Student: The target is a MazG nucleotide pyrophosphohydrolase family protein from Halobacteria.

Target sequence: MTTFRHLQRAVGEWSERQFGEQSAVNPLLGVGEEYGELVDQLDATDRVTAAEHDCVGDMLVFMADFCHRRGHEYQAAFEADGTDEFPFEDPLDGVAAAIGALDRSVLKRRQGIRLDDDRVGAAAERRALAAFLDHLGDFANRRGYSLETCIDVAWHEEVRHREWDGSSA

Starting minibinder: MSEEEIEELKEELRELVFELFRVKKEMEKRIKGNEEPSEEQYAELERVVNRMMEVAQRLVELRR

Modelled complex:
């Protein structure tokens, strides 16, 4: 299965056309916004809704852009075992901690503070990406759906939007 | 007791997550307005994130 590789490629191509060069902070801000919206959905209802799927899918799309901008292989992060990083009882706490770890790495890079060299920072980012995907996947599975379902919804909406933008009929 | 400390740290983690989200929303408003987030906003994000990582690490240690 190569779903995350295809998502990263498609999102990266779209993101480059829309925004050009951009800081990796920007997609991480989007991930955080969607996390907050997911929490709001969970507070509002116990049911799995289309809005919940949209939040999870949008987080995955933003993270694909992050992987593109930082040069990480999203599919490799998905295939890696991240279960031991932030292994909290509530998987959403693990998701939040993984996002925070990525934020910390990007902030240190922005400040010019590198703990050792870029290889150490990149390895830490890949561990956090694996944790993000494993814990978010665990959350989805506990609620009866898959990350793949959310990707299909999120990316289908994006393709449909681009077609209506007058690029084709 | 260890269980009591774990619960207190979980509560702090949840509070830090809300704080993280709040800070990121404010930064995103600047970016949507075609502005770089301020240095004060970056400092606030760093403070929240650093504390989150301390709490998360402590929770991992207590799980042993």
């Amino acid at each position: 299965m190569t779903t995350f590789r295809h998502l990263q490629r498609a999102v990266g191509e779209w993101s480059e056309r829309q925004f050009g060069e951009q800081s990796a902070v920007n997609p991480l801000l989007g991930v955080g916004e969607e996390y907050g919206e997911l929490v709001d959905q969970l507070d509002a209802t116990d049911r799995v809704t289309a809005a919940e799927h949209d939040c999870v899918g949008d987080m995955l799309v933003f993270m694909a852009d992050f992987c593109h901008r930082r040069g990480h292989e999203y599919q490799a992060a998905f295939e890696a075992d991240g279960t031991d990083e932030f292994p909290f009882e509530d998987p959403l706490d693990g998701v939040a901690a993984a996002i925070g770890a990525l934020d910390r790495s990007v902030l240190k890079r922005r400040q010019g503070i590198r703990l050792d060299d870029d290889r150490v920072g990149a390895a830490a980012e890949r561990r956090a990406l694996a944790a993000f995907l494993d814990h978010l996947g665990d959350f989805a599975n506990r609620r009866g759906y898959s990350l793949e379902t959310c990707i299909d919804v999120a990316w289908h909406e994006e393709v449909r939007h681009r077609e209506w933008d007058g690029s084709s009929a | 007791m260890s269980e009591e400390e774990i619960e207190e740290l979980k509560e702090e983690l949840r509070e830090l997550v809300f704080e993280l989200f709040r800070v990121k929303k404010e930064m995103e408003k600047r970016i949507k307005g075609n502005e770089e987030p301020s240095e004060e906003q970056y400092a606030e994000l760093e403070r929240v994130v650093n504390r989150m990582m301390e709490v998360a690490q402590r929770l991992v240690e207590l799980r042993r």

Tutor: All structures and binding effects here are computed predictions, untested by experiment.

Student: Would K32→P + Y42→F strengthen the binder's grip?

Tutor: No, the predicted grip is far weaker. Binder K32 grazes target E33, and Y42 rests against target V25, L107 and R110, but the variant has no reliable placement. Proline may disrupt the first helix, though the edits are not separated.

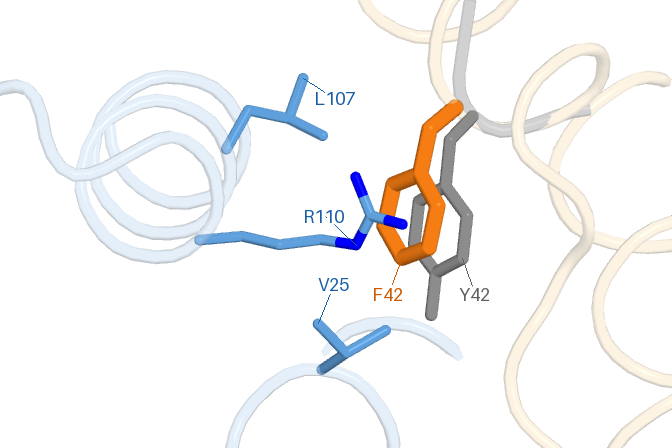
Y42→F beside target V25, L107 and R110, with the old side chain gray, the new orange and target residues blue. Only one of the repeated predictions is pictured each time, with dashes for its possible hydrogen bonds; the discussion ignores those that don't recur across predictions.

Student: Does F21→V + A56→P improve or worsen binding?

Tutor: It worsens predicted binding. Binder F21 meets target E33, whereas valine hardly reaches target G32. Proline keeps alanine's contact with target F88 but loses F86. Lost bulk and a strained second helix could both contribute.

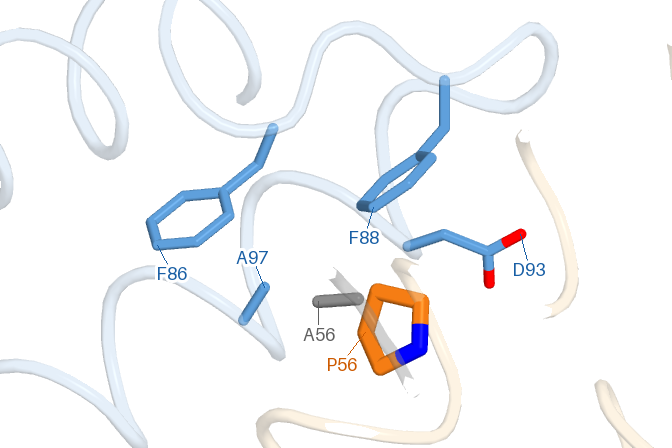
A56→P near target F86 and F88.

Student: Could R14→L + L45→E give a tighter hold?

Tutor: No, the modelled hold is far looser, with no dependable bound arrangement. Leucine cannot replace arginine's salt bridges to target D90 and D93, and glutamate puts charge where binder L45 meets the target's nonpolar L107. Either could be costly.

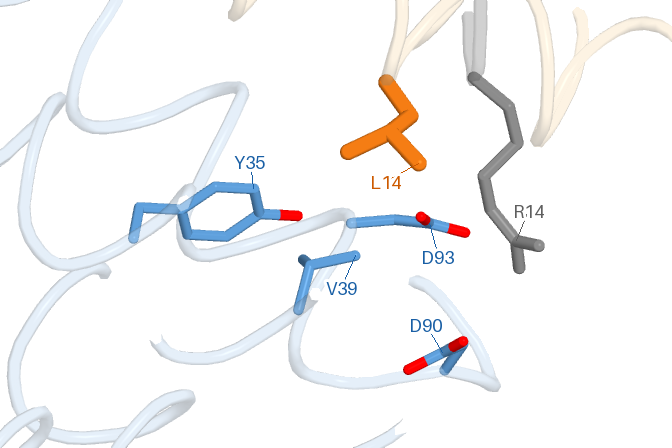
R14→L near target D90 and D93.

Student: Characterise the outcome of E39→R + A56→W.

Tutor: Predicted binding is greatly impaired, and the binder's position becomes uncertain. Arginine reverses the charge that pairs with target R110, while tryptophan may overcrowd alanine's place beside target F86 and F88.

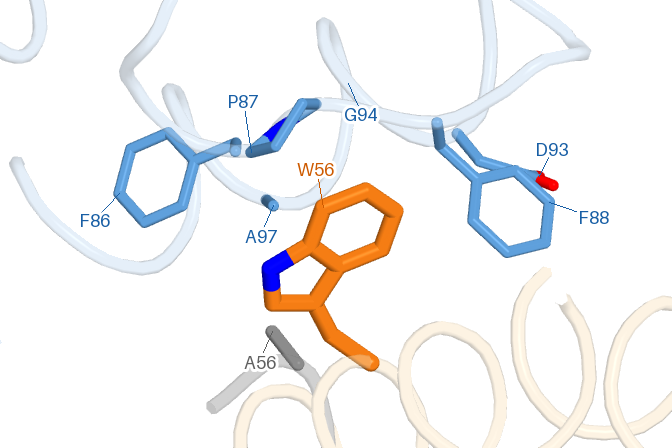
A56→W near target F86, P87 and F88.

Student: Is Y42→F + L59→A likely to gain or lose affinity?

Tutor: Neither; predicted affinity holds, so the starting design remains the parent. Binder F42 keeps tyrosine's partners, and A59 still reaches target F88. The hydroxyl looks dispensable, which points toward proline as the first trial's problem.

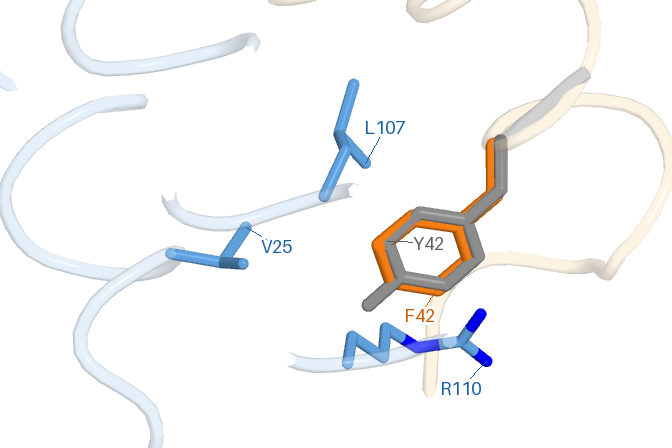
Y42→F beside target V25, L107 and R110.

Student: Does K10→Q + K24→F enhance affinity over the parent?

Tutor: No, computed affinity is diminished. Binder position 10 loses its salt bridge to target E89. Phenylalanine trades lysine's hydrogen bond to the target's L28 backbone and salt bridge to D103 for wider packing, and the binder shifts. That packing may not repay the lost polar bonds.

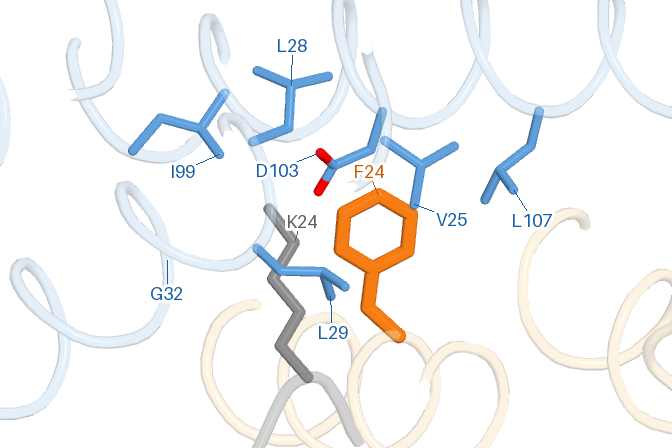
K24→F among target L28, L29 and D103.

Student: Would M27→L + E28→A strengthen the grip?

Tutor: No, predicted binding stays roughly level, and neither edit is kept. Leucine touches target L29 as methionine does. Alanine removes a negative charge near target E33 and also meets L29, but binder Y42 loses target V25, perhaps offsetting any benefit.

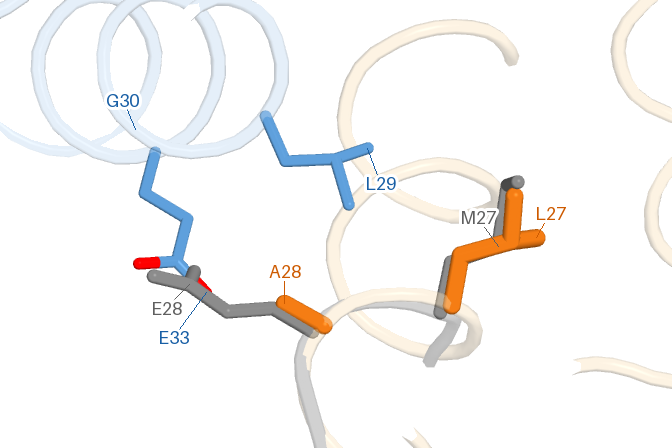
M27→L + E28→A near target L29 and E33.

Student: Does I31→N + V49→I improve or worsen binding?

Tutor: It sharply worsens predicted binding, leaving no convincing complex. Binder I31 lies against target N26, and V49 against target R104. Asparagine sacrifices nonpolar surface and isoleucine may crowd a tight spot, but there are no new contacts to settle the cause.

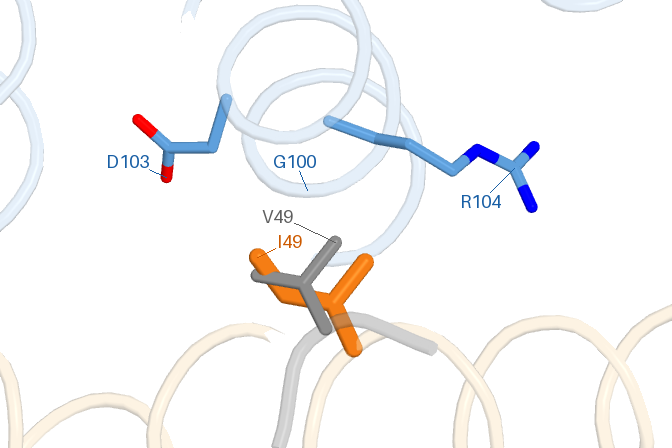
V49→I near target G100, D103 and R104.

Student: Could N50→E + M53→L tighten the hold?

Tutor: Yes, the predicted hold is tighter, and this becomes the parent. Asparagine's hydrogen bond to target R104 gives way to a glutamate lying along R104 and pairing with target K108, which binder E46 now also bridges. Leucine keeps methionine's contacts with target A97, G100 and A101 and adds F86 and R104. An acid plausibly suits the basic patch, and leucine the shallow surface beside it.

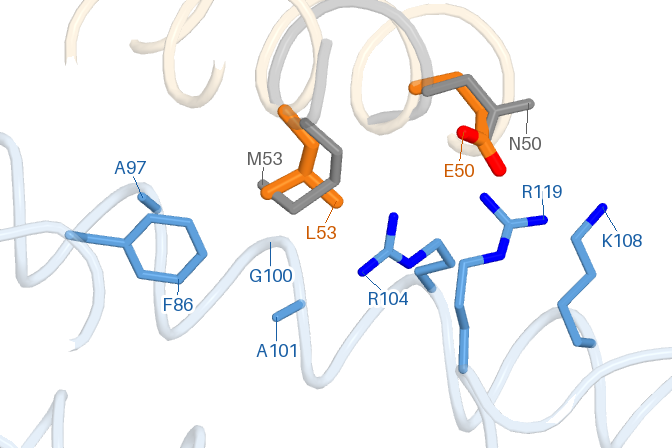
N50→E + M53→L near target F86, A97, R104 and K108.

Student: Characterise the outcome of K32→L + V60→M.

Tutor: Modelled binding is impaired. Leucine loses lysine's faint contact with target E33, while methionine extends valine's reach from target F88 to F86 and P87. Lost charge attraction may matter, but the contacts offer no clear explanation.

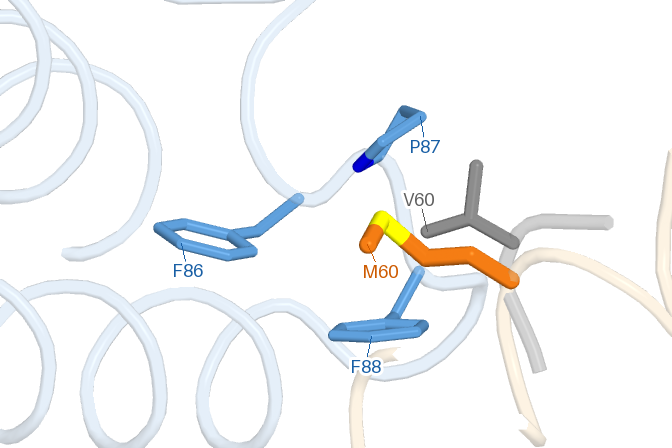
V60→M beside target F86, P87 and F88.

Student: Is E28→Q + L59→F likely to gain or lose affinity?

Tutor: It is expected to lose affinity. Glutamine removes the like-charge pairing with target E33. Phenylalanine meets target F88 as leucine does, but binder V60 loses that contact, so the larger ring may disturb its neighbours.

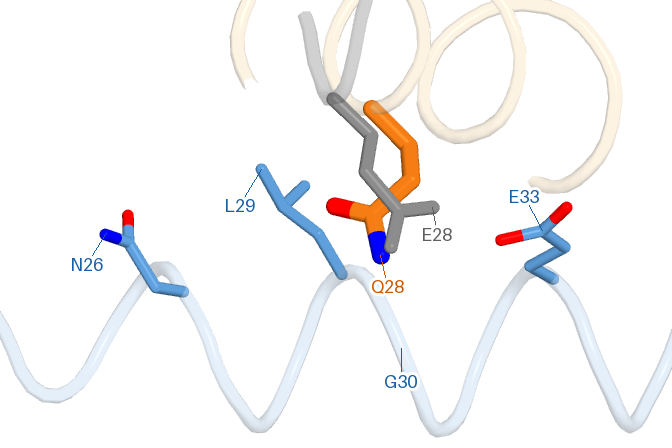
E28→Q near target L29 and E33.

Student: Does L13→I + V17→I enhance affinity?

Tutor: No, predicted affinity falls. Binder position 13 switches from target D93 to F88, while position 17 keeps target Y35 and A96 and adds D93. These contacts do not explain the loss; isoleucine's shape may fit less well.

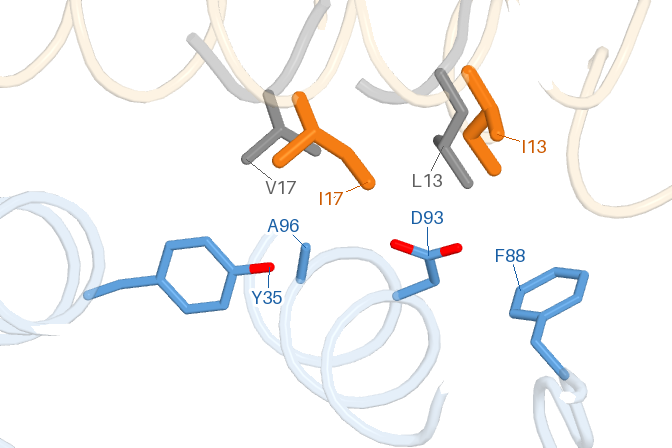
L13→I + V17→I near target Y35, F88, D93 and A96.

Student: Would F18→W + E50→K strengthen the grip?

Tutor: No, it weakens the modelled grip. Tryptophan adds a contact with target V39, but lysine puts positive charge beside target R104, and binder positions 46 and 50 both lose salt bridges to target K108. Charge reversal is the likelier cause.

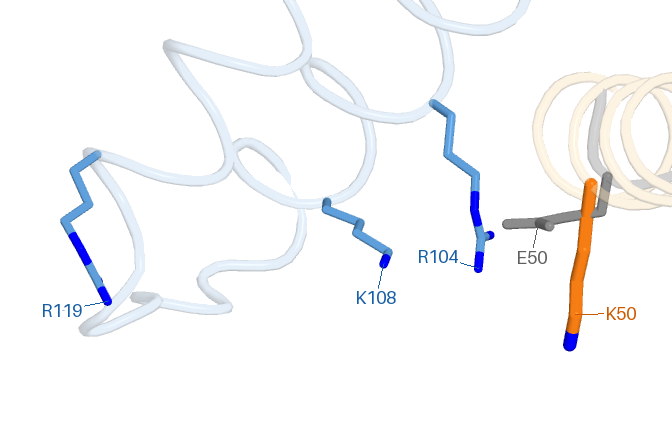
E50→K near target R104 and K108.

Student: Does K24→H + E46→S improve or worsen binding?

Tutor: It improves predicted binding, and both edits carry forward. Histidine keeps the bond to the target's L28 backbone, replaces the D103 salt bridge with a hydrogen bond and adds contact with G32. Nearby, binder F21 gains target G32, Y35 and A96. Serine gives up bonds to target K108 and Q111, so the gain may arise around histidine, though that is not isolated.

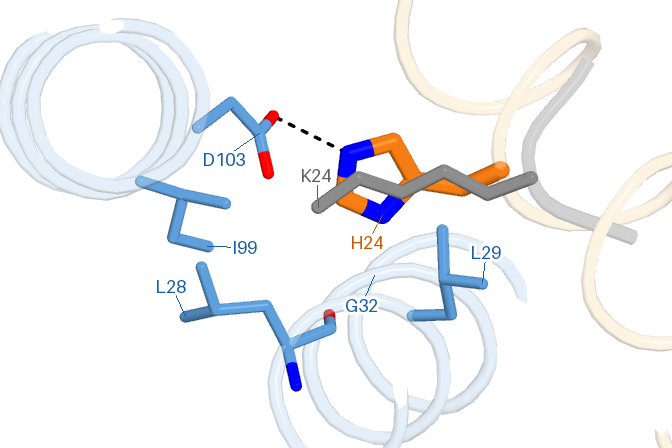
K24→H among target L28, G32 and D103.

Student: Could L13→Y + E28→A + Q57→F tighten the hold?

Tutor: Yes, the computed hold tightens, making this the parent. Tyrosine keeps target D93, adds F88 and hydrogen-bonds to the backbone of D93 and A97, which leucine's side chain cannot do. Phenylalanine reaches target F86 and R119, where glutamine has no lasting partner. Alanine removes the acid near target E33, and binder R14 regains its bridges to target D90 and D93. The credit may be shared.

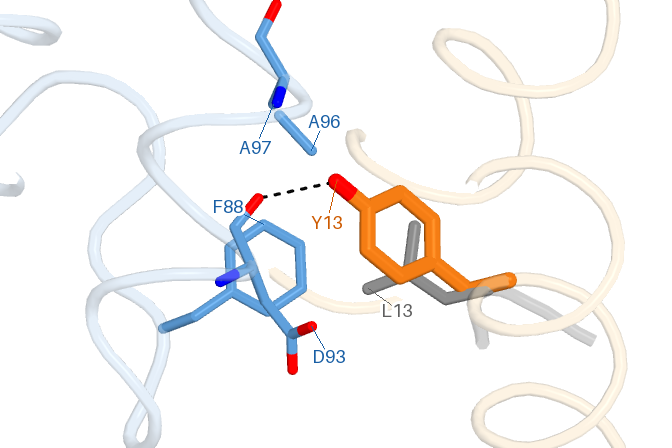
L13→Y beside target F88, D93 and A97.

Student: Characterise the outcome of H24→F + I31→L.

Tutor: Predicted binding is impaired. Leucine preserves the contact with target N26, but phenylalanine loses histidine's hydrogen bonds to target L28 and D103. As with K24→F, this suggests that the site needs a hydrogen-bond donor.

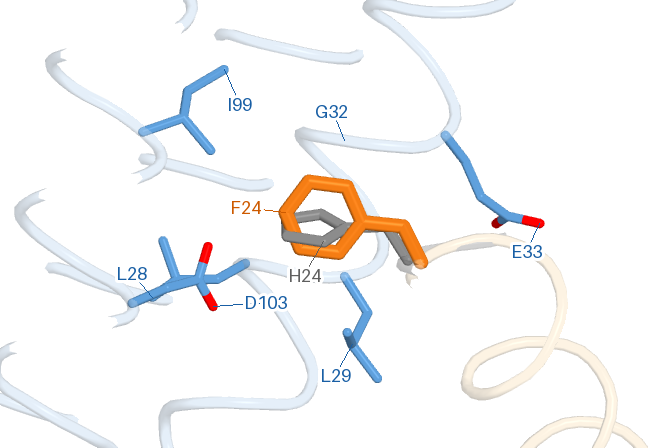
H24→F among target L28, I99 and D103.

Student: Is Y13→I + N34→M + S46→W likely to gain or lose affinity?

Tutor: A large loss is predicted. Isoleucine forfeits tyrosine's backbone bonds and its contact with target F88. Tryptophan presses against target R104, L107 and K108, where serine makes little contact, and may displace the bridge that binder E50 makes to K108 in this parent. Binder loop position 34 engages the target in neither form.

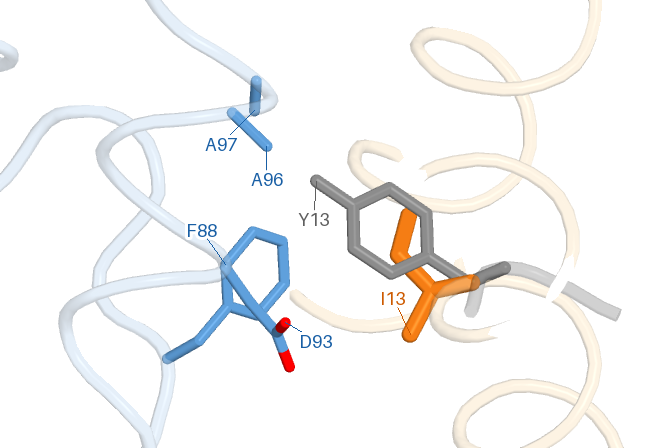
Y13→I beside target F88, D93 and A97.

Student: Does V17→W + H24→Y + E50→A enhance affinity?

Tutor: No, modelled affinity is greatly diminished. Tyrosine bonds to target D103 but misses the L28 backbone, and alanine abandons the salt bridges to target R104 and K108. Tryptophan adds bulk against target Y35 and A96, perhaps pushing binder F21 off target G32, A96 and I99.

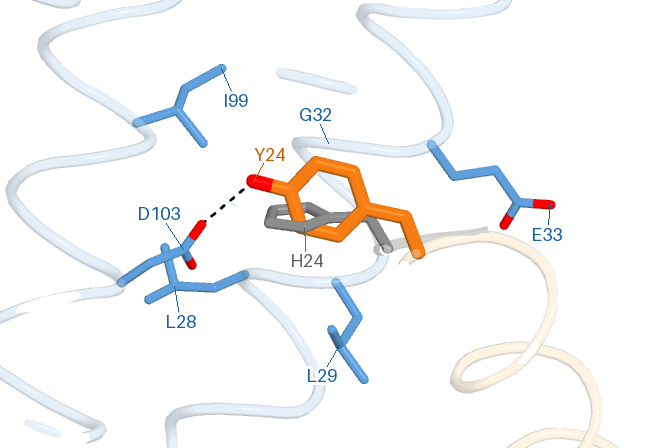
H24→Y among target L28, G32 and D103.

Student: Would F21→Y + Y42→F + E50→Q strengthen the grip?

Tutor: No, predicted binding is about the same, and the parent stays. Binder Y21 moves toward target G36 and V39, F42 keeps its partners, and Q50 loses the bridges to target R104 and K108. New contacts, such as binder L20 with target A96, may compensate, so the acid at 50 does not appear essential.

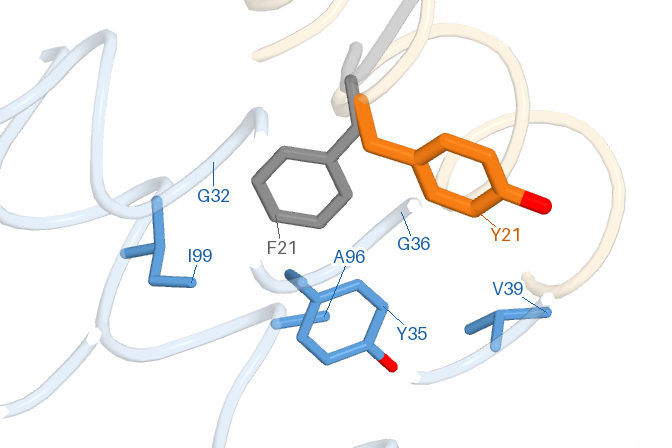
F21→Y near target Y35, G36 and V39.

Student: Which design is best overall?

Tutor: The one carrying L13→Y + K24→H + E28→A + E46→S + N50→E + M53→L + Q57→F. It is predicted to bind far better than the start, with a confidently modelled interface.

Its sequence: MSEEEIEELKEEYRELVFELFRVHKEMAKRIKGNEEPSEEQYAELSRVVERMLEVAFRLVELRR

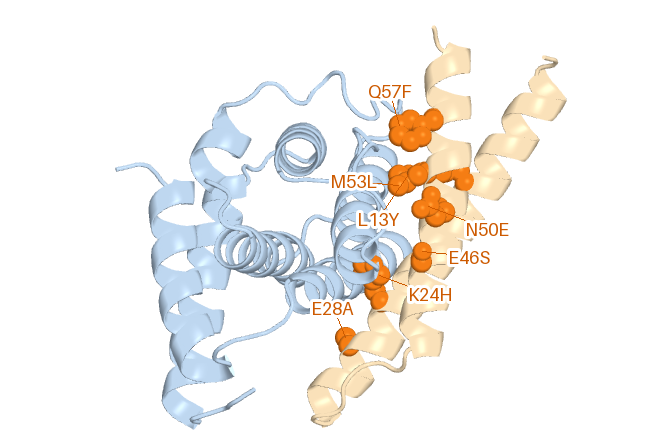
The final complex, with the target pale blue, the binder pale orange and changed side chains as orange spheres.

Student: What does this target want from a binder?

Tutor: On the binder's first helix, the predictions favor side chains that both pack and hydrogen-bond: tyrosine at 13 for target F88 and the D93 and A97 backbone, and histidine at 24 for the target's L28 backbone and D103. Between them, binder R14 pairs with target acids, while compact V17 and aromatic F21 cover target Y35 and A96.

On the second helix, they favor leucine at 53 over target A97, G100 and A101, phenylalanine at 57 beside target F86, and an aromatic at 42 with nonpolar L45 against target L107. Acids at 39 and 50 complement target R110, R104 and K108.

They disfavor helix prolines, positive charge facing those basic residues, phenylalanine or tyrosine at binder position 24, and tryptophan at 17, 46 or 56. Since every trial combines edits, each preference remains an inference.